User: The target is a DUF2750 domain-containing protein from Alteromonadaceae.

Target sequence: MTQTFSDLIAMDAEQRAEYTFTALLSQGQLWGLTQKAVWAMLSAEGDACTPLFPDQQTAQHWSDVHFPGAKARAISLDELQNTLFSQWQPDEVMLMLFPVVREEDAIVVKIDEMQQAIAEEQAR

Starting antibody Fv, each chain numbered sequentially: VH: QVQLQQPGAELVKPGASVKLSCKASGYTFTDYLMNWVKQRPGQGLEWIGNVVIVEPVANYNEKFKNKATLTVDTSSSTAYMQLSSLTSDDSAFYYCVRSTTVTVQYWGQGTLVTVSA VL: EIVMTQAAPSVPVTPGESVSISCRSSKSLGSGGYFTVLNWFLQRPGQSPQLLIYRTSKRASGVPDRFSGSGSETAFTLRTSRVEAEDVGVYYCMQGNVFSITFGSGTKLELK

Modelled complex:
């Protein structure tokens, strides 16, 4: 039943985004990157963008290449919905879902889109 | 409305220390960073450092690492900057400035520190 | 270390005139991985700095629409049309992220 690290990073961008969303709902958490207690922010077409990952290993692997000095940090579904989204929304922060080292493509979504997707799944 | 309230002035002697305060209101203090900026009269702006308030953790401009100590008291929503071993070069306006990881916007009115013998 | 250069230390103006103020960075902003912002502040005489433009081109709340910002990579411009007496002061560009903030040297806008 368990997918390996190698299996996960070999997925395409759409598969990685779906896997990450599924992990959030089934495990109740995602992983982000912090450095000196601040969330990692990257540019995506002029917008601030923060990467989110399904587990610590996938976050750490990407961080070691693209954000040396950052540390993977678990984010519960509750913290994401009730604290981080409200802090990030006024700055129009985008969510980059499960980037990988081997390619540049990753799905980037708005917070409103993510909130709506979570609400729809929870209503099922 | 966001407000950052600073005392107007401090008169101090060379070699002493001073602790400047910045009282925040109108928002959730721990959700933001607090920055400090130095401006000598008639001169430009220098960033001293900030505090990520929720931890808390301070980050410093290397130039000020041995001059300034940044702290916060979350129970009173107050940020502090202590300046040590004061010299005439430390005579300046000192501003607190609220930021997020993306946006730097709200400034206090500044405290004028005058170091005189 | 990123150096922010404002080549003009002052610009004399007549009310009603349009003006542009330039700011250049020593490196392309954002090239270090972290999201980096370019902001413009106005410091009127006797006051603390006030945010005018953030993220290169976005006006802060309450800032008149005669102010606009543009630019990319290393070259940035603040423009104000139909200068008014209240626009007198020193304009600073600023770049930074949470770990490092650098200000330009300032450009003073003063009435002739």
């Amino acid at each position: 039943m368990t997918q390996t690290f190698s299996d996960l990073i070999a997925m395409d961008a759409e598969q990685r985004a779906e896997y990450t969303f599924t992990a959030l709902l089934s495990q109740g958490q995602l992983w982000g990157l912090t450095q000196k207690a601040v969330w990692a922010m990257l540019s995506a077409e002029g917008d601030a963008c923060t990467p989110l990952f399904p587990d610590q290993q996938t976050a750490q692997h990407w961080s070691d290449v693209h954000f040396p000095g950052a540390k993977a940090r678990a984010i519960s579904l509750d913290e994401l919905q009730n604290t981080l989204f409200s802090q990030w929304q006024p700055d129009e922060v985008m969510l980059m879902l499960f980037p990988v080292v081997r390619e540049e493509d990753a799905i980037v979504v708005k917070i409103d889109e993510m909130q709506q997707a979570i609400a729809e799944e929870q209503a099922r | 409305q966001v407000q950052l309230q600073q005392p107007g002035a401090e008169l101090v002697k060379p070699g002493a220390s001073v602790k400047l305060s910045c009282k925040a209101s109108g928002y959730t203090f721990t959700d933001y960073l607090m920055n400090w900026v130095k401006q000598r009269p008639g001169q430009g702006l220098e960033w001293i450092g900030n505090v990520v308030i929720v931890e808390p953790v301070a980050n410093y401009n290397e130039k000020f690492k041995n001059k300034a100590t940044l702290t916060v008291d979350t129970s009173s929503s107050t940020a502090y900057m202590q300046l040590s071993s004061l010299t005439s070069d430390d005579s300046a306006f000192y501003y607190c400035v609220r930021s997020t990881t993306v946006t730097v916007q709200y400034w206090g009115q500044g405290t004028l520190v005058t170091v005189s013998a | 270390e990123i150096v922010m250069t404002q080549a003009a230390p002052s610009v004399p103006v007549t009310p009603g005139e349009s003006v542009s103020i330039s700011c250049r960075s020593s490196k392309s902003l954002g090239s270090g991985g972290y999201f980096t912002v370019l902001n413009w502040f106005l410091q009127r005489p006797g006051q603390s700095p006030q945010l005018l433009i953030y993220r290169t081109s976005k006006r802060a709340s309450g800032v008149p629409d005669r102010f606009s910002g543009s630019g990319s990579e290393t070259a940035f411009t603040l423009r104000t049309s139909r200068v008014e007496a209240e626009d007198v002061g020193v304009y600073y560009c600023m770049q930074g992220n949470v770990f490092s903030i650098t200000f330009g040297s300032g450009t003073k806008l003063e009435l002739k």

Reply: All structures and binding changes here are computed predictions, unconfirmed by measurement.

User: The first design changes heavy-chain (HC) threonine 103 to asparagine. This CDR-H3 threonine hydrogen-bonds to target Asp91. What happens?

Reply: The change is predicted to be neutral. Asparagine makes the same bond and apparently fits as well. The starting design remains the baseline.

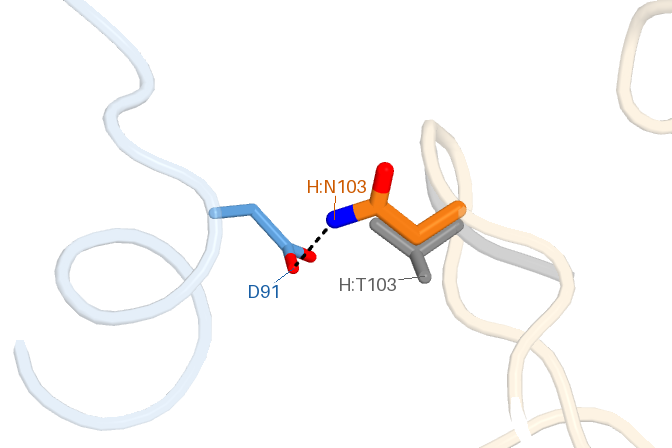
HC threonine 103 to asparagine beside target Asp91, with the old side chain gray, the new orange and the target blue. Here and below, any dashes link polar atoms that lie close in one sampled model; the text counts only contacts that most of the models share.

User: What about HC asparagine 59 to glutamine, HC threonine 100 to serine and light-chain (LC) glycine 33 to alanine? Asn59 grazes target Lys36, Thr100 touches and hydrogen-bonds to Asp91, and Gly33 brushes Met41, Leu42 and Phe67.

Reply: Predicted affinity holds level, so the baseline stays. Serine keeps the hydrogen bond, while glutamine and alanine only skim the target, suggesting these conservative swaps alter little.

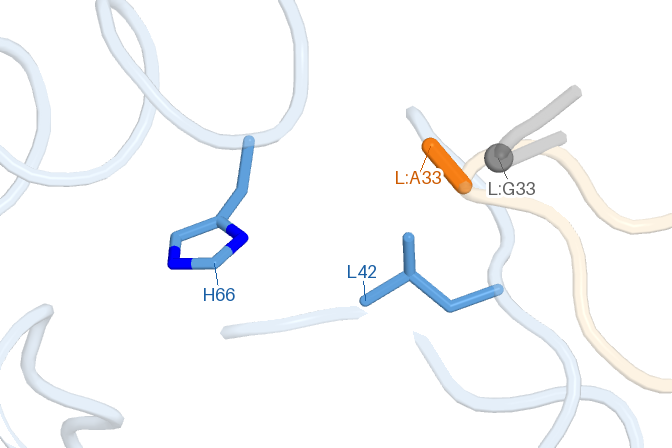
LC glycine 33 to alanine, with target Leu42 and His66.

User: Next come HC glutamate 55 to asparagine, LC phenylalanine 35 to glutamine and LC valine 98 to isoleucine. Glu55 touches target Ala37, and Val98 touches Val38. Phe35, in CDR-L1, lies against Met41, Leu42, Ser43, Asp47 and Ala48, with a backbone hydrogen bond to Met41.

Reply: Predicted affinity falls, and the changes are dropped. Asparagine and isoleucine keep the old contacts. Glutamine gains hydrogen bonds to target Ser43 but loses Asp47 and Ala48. A polar group may suit this patch poorly, though no change is isolated.

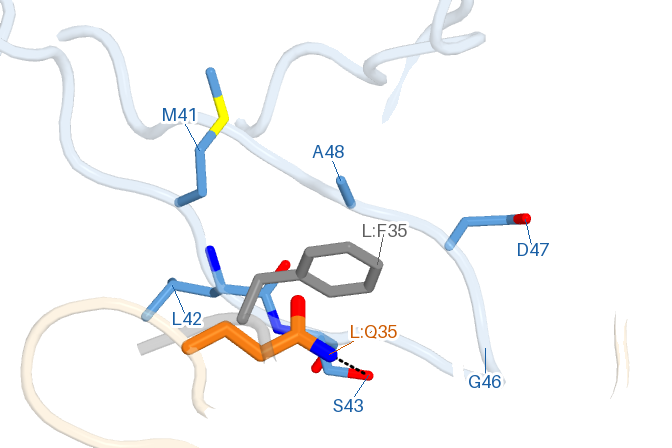
LC phenylalanine 35 to glutamine, with target Met41, Leu42, Ser43, Asp47 and Ala48.

User: And HC threonine 101 to proline with LC tyrosine 34 to glutamate? Thr101 touches target Val38; Tyr34 hydrogen-bonds to Gln35 and rests against Phe67.

Reply: This comes out ahead in the prediction and becomes the baseline. Proline reaches target Met41 as well as Val38, glutamate retains only Phe67, and LC Lys58 gains a salt bridge to Asp47. Proline may stiffen CDR-H3 against a hydrophobic patch, but the credit cannot be divided.

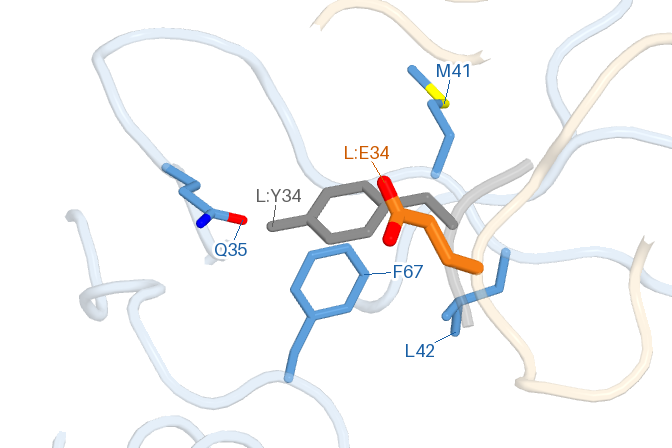
LC tyrosine 34 to glutamate, with target Gln35 and Phe67.

User: Suppose we change HC proline 101 to valine and HC threonine 103 to glycine, altering the contacts with target Val38, Met41 and Asp91?

Reply: Predicted affinity is far lower, so neither is kept. Valine loses target Val38, and glycine makes no lasting contact. Removing proline while adding glycine probably loosens the loop.

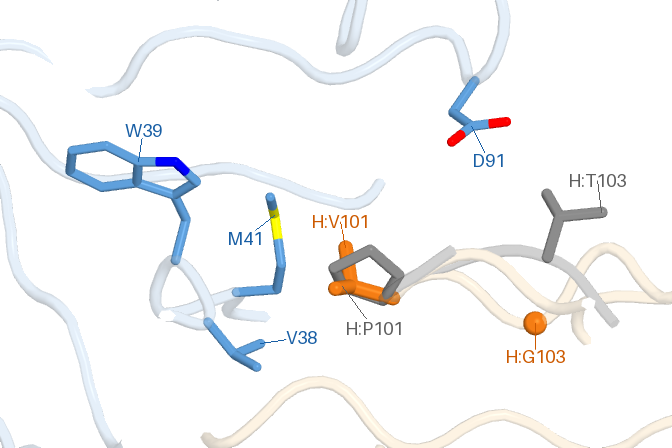
HC proline 101 to valine and threonine 103 to glycine, with target Val38, Met41 and Asp91.

User: How about HC valine 102 to alanine with LC glycine 33 to asparagine? Val102 touches target Met41, Ala48 and Asp91; Gly33 now skims Leu42 and Ser43.

Reply: The pair is predicted to be deleterious and is discarded. Asparagine hydrogen-bonds to the backbone of target His66, but alanine reaches only Asp91. Lost hydrophobic contact may outweigh the new bond.

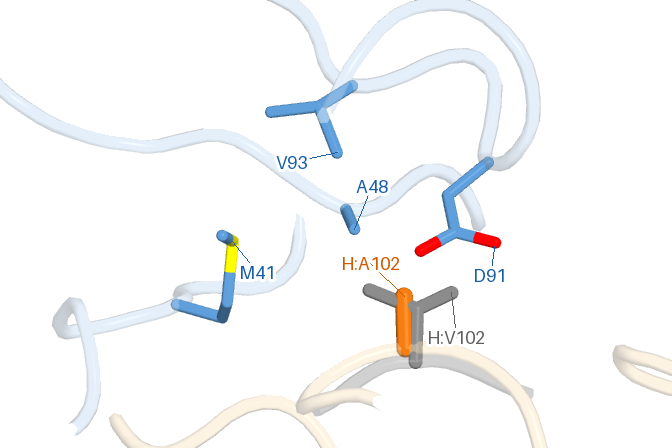
HC valine 102 to alanine, with target Met41, Ala48 and Asp91.

User: LC Glu34 touches only target Phe67. What does changing glutamate 34 to tryptophan do?

Reply: Predicted affinity rises, giving a new baseline. Tryptophan hydrogen-bonds to target Gln35 and spreads over Val38, Trp39, Ala40 and Phe67, while HC Asn59 gains a bond to Lys36. The broad indole ring likely covers nonpolar surface that glutamate leaves exposed.

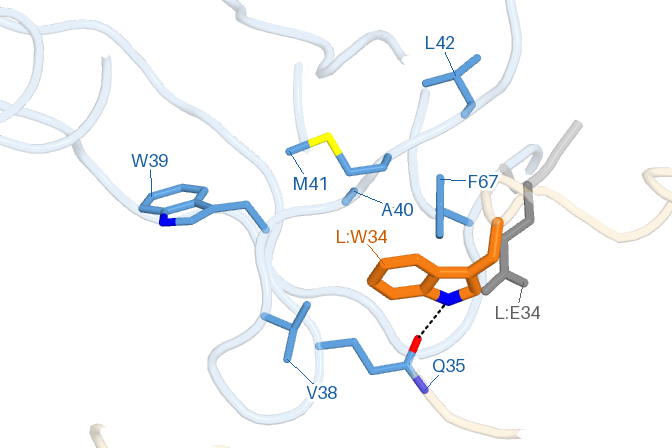
LC glutamate 34 to tryptophan, with target Gln35, Val38, Trp39, Ala40 and Phe67.

User: Now take LC serine 31 to glutamate, glycine 33 to proline and lysine 58 to arginine. In this baseline, Ser31 and Lys58 lack stable contacts, and Gly33 brushes target Met41, Leu42, His66 and Phe67.

Reply: Predicted affinity is higher, and all three carry forward. Proline settles against target Phe67, arginine in CDR-L2 forms a salt bridge with Glu92, and glutamate makes no lasting contact. A stiffer CDR-L1 or the charge pairing could be responsible.

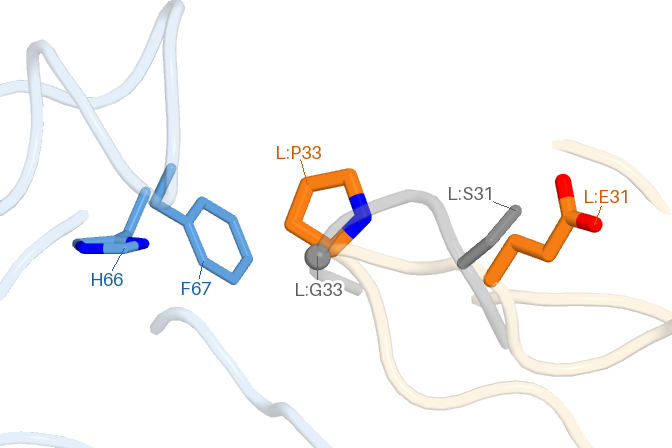
LC glycine 33 to proline and serine 31 to glutamate, with target His66 and Phe67.

User: What of HC aspartate 31 to serine, LC proline 33 to tyrosine and LC phenylalanine 35 to glycine? Asp31, in CDR-H1, hydrogen-bonds to target Gln87, Pro33 touches Phe67, and Phe35 covers Met41 and its neighbors.

Reply: The design comes out far behind in the prediction and is set aside. Tyrosine keeps the Phe67 contact, but serine only grazes target Gln87, and glycine loses both the side-chain packing and the backbone bond to Met41. Emptying that hydrophobic site is a plausible cause, though not isolated.

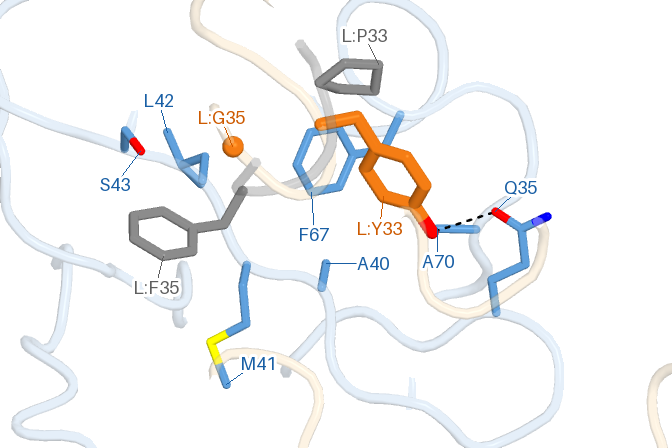
LC phenylalanine 35 to glycine and proline 33 to tyrosine, with target Met41, Leu42, Ser43 and Phe67.

User: And HC valine 102 to proline alone? The valine currently touches target Ala48 and Asp91.

Reply: Predicted affinity falls sharply, so valine stays. Proline keeps those contacts, and only minor ones vanish elsewhere, which hardly explains the drop. Consecutive prolines may strain CDR-H3.

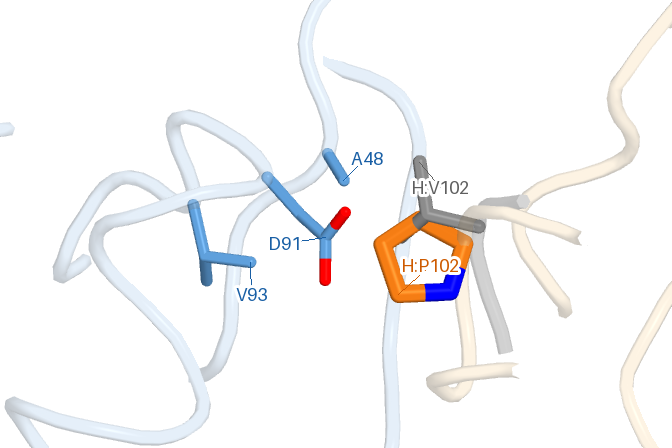
HC valine 102 to proline, with target Ala48, Asp91 and Val93.

User: Consider HC threonine 100 to asparagine with proline 101 to leucine. Thr100 touches and bonds to target Asp91; Pro101 meets Val38 and Met41.

Reply: Together they are predicted to be strongly deleterious and are not adopted. Asparagine still bonds to target Asp91 and leucine keeps proline's partners, but HC Thr103 loses its bond and HC Val102 leaves Ala48. The loop appears to shift.

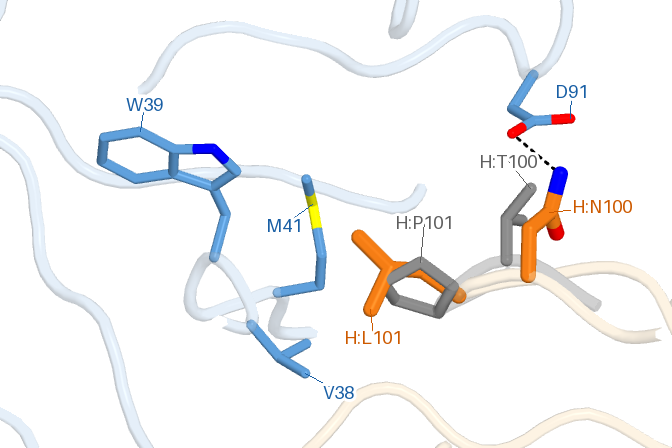
HC proline 101 to leucine and threonine 100 to asparagine, with target Val38, Met41 and Asp91.

User: What about LC tryptophan 34 to leucine? The tryptophan spans target Gln35, Val38, Trp39, Ala40 and Phe67.

Reply: Predicted affinity is much lower, so tryptophan remains. Leucine reaches only target Phe67 and cannot bond to Gln35. Hydrophobicity alone seems insufficient without the indole's breadth and hydrogen-bond donor.

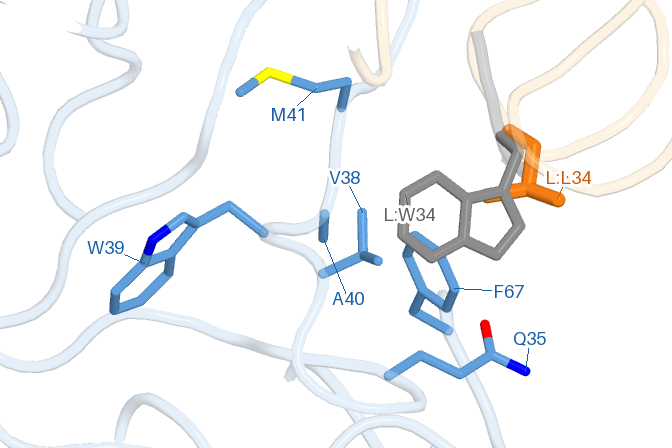
LC tryptophan 34 to leucine, with target Gln35, Val38, Trp39, Ala40 and Phe67.

User: And LC phenylalanine 35 to leucine, where the ring touches target Met41, Leu42, Ser43, Asp47 and Ala48?

Reply: This is predicted to be neutral, leaving the baseline unchanged. Leucine gives up target Asp47 and Ala48 but retains the rest, including the backbone bond. Hydrophobic bulk apparently suffices here.

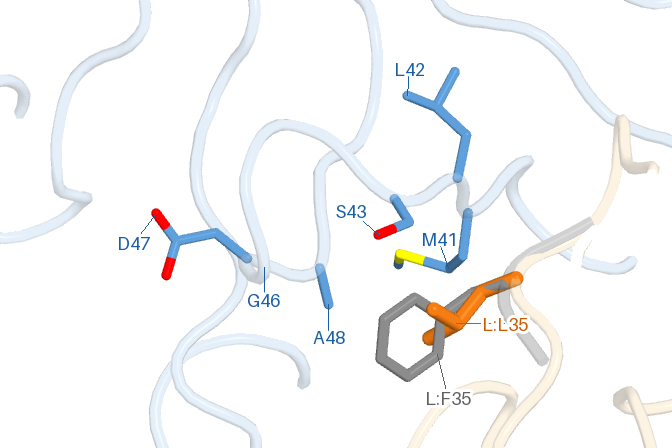
LC phenylalanine 35 to leucine, with target Met41, Leu42, Ser43, Asp47 and Ala48.

User: How does HC threonine 103 to glutamine fare, given threonine's hydrogen bond to target Asp91?

Reply: Predicted affinity is about the same, and threonine stays. Glutamine merely brushes target Asp91, so that bond seems dispensable, although a new salt bridge from LC Arg55 to Glu92 may compensate.

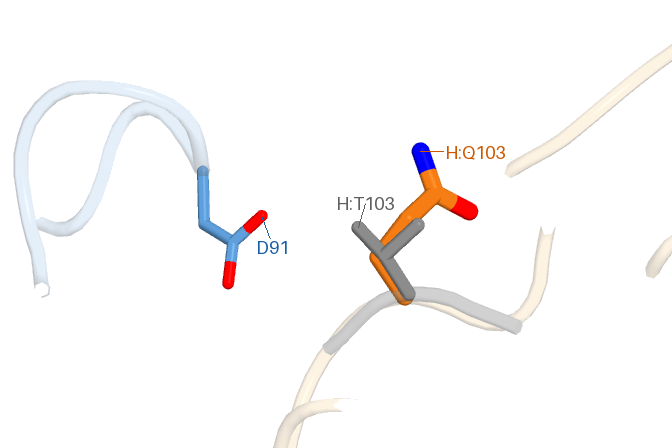
HC threonine 103 to glutamine, with target Asp91.

User: What follows from HC proline 101 to threonine, LC proline 33 to glycine and LC tryptophan 34 to tyrosine? Pro101 meets target Val38 and Met41, Pro33 meets Phe67, and Trp34 covers the Gln35 loop and Phe67.

Reply: Predicted affinity falls steeply, and the baseline holds. Threonine loses target Met41, glycine only skims Phe67, and tyrosine keeps Gln35 and Phe67 but misses Val38, Trp39 and Ala40. Reduced coverage and looser loops may both contribute.

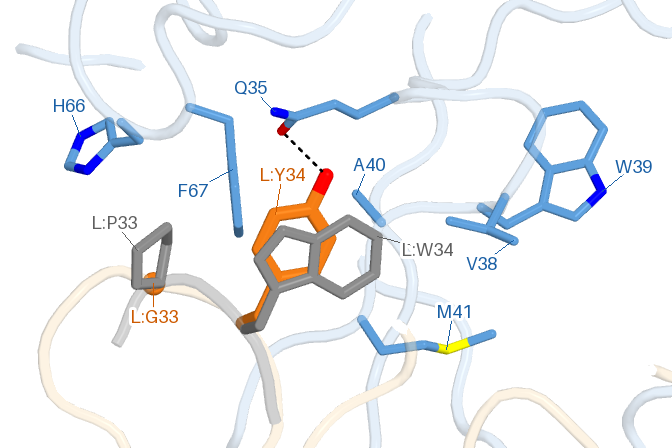
LC tryptophan 34 to tyrosine and proline 33 to glycine, with target Gln35, Val38, Trp39 and Phe67.

User: And HC aspartate 31 to leucine, HC proline 101 to tryptophan and LC proline 33 to leucine? Asp31 bonds to target Gln87, Pro101 touches Val38 and Met41, and Pro33 touches Phe67.

Reply: They come out far behind in the prediction and are dropped. HC Leu31 touches target Ser86 and Gln87 without a hydrogen bond, and LC Leu33 keeps Phe67. Tryptophan trades Met41 for Trp39, Gln87 and Trp88, while HC Val52 loses Ala37 and Val38. The added bulk may displace neighboring loops.

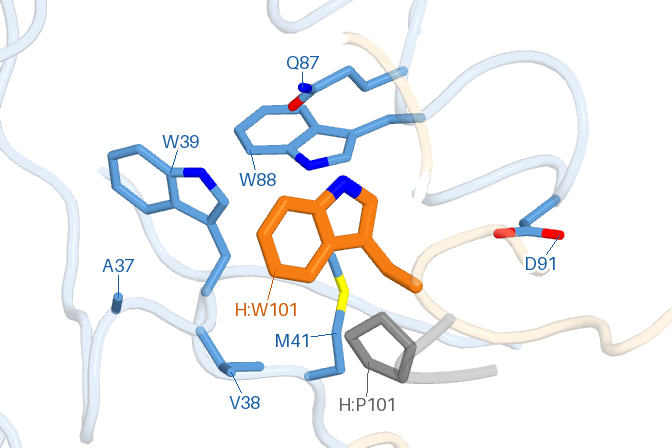
HC proline 101 to tryptophan, with target Val38, Trp39, Met41, Gln87 and Trp88.

User: Which design is best overall?

Reply: The one carrying HC Pro101 with LC Glu31, Pro33, Trp34 and Arg58. Its predicted affinity is far higher than the starting design's.

Final sequence: VH: QVQLQQPGAELVKPGASVKLSCKASGYTFTDYLMNWVKQRPGQGLEWIGNVVIVEPVANYNEKFKNKATLTVDTSSSTAYMQLSSLTSDDSAFYYCVRSTPVTVQYWGQGTLVTVSA VL: EIVMTQAAPSVPVTPGESVSISCRSSKSLGEGPWFTVLNWFLQRPGQSPQLLIYRTSRRASGVPDRFSGSGSETAFTLRTSRVEAEDVGVYYCMQGNVFSITFGSGTKLELK

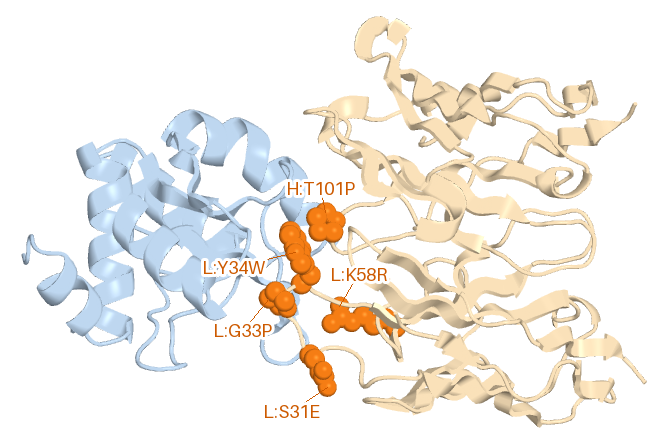
The final complex, target pale blue and binder pale orange, with changed side chains as orange spheres.

User: What does this target want from a binder?

Reply: The predictions favor broad hydrophobic coverage by CDR-L1: tryptophan at LC 34 across target Gln35, Val38, Trp39, Ala40 and Phe67, and phenylalanine or leucine at LC 35 against Met41, Leu42 and Ser43. In CDR-H3, they favor proline at HC 101, valine at 102 and a small hydroxyl side chain at 100 facing target Asp91, while 103 accepts several polar residues.

The favored design also pairs LC Pro33 with target Phe67, LC Arg58 with Glu92 and HC Asp31 with Gln87, though none is tested alone. The clearest things to avoid are leucine at LC 34 and proline at HC 102. Replacing HC Pro101, shrinking HC Val102, or putting glycine or glutamine at LC 35 also lowers predicted affinity, but that evidence comes only from combined changes.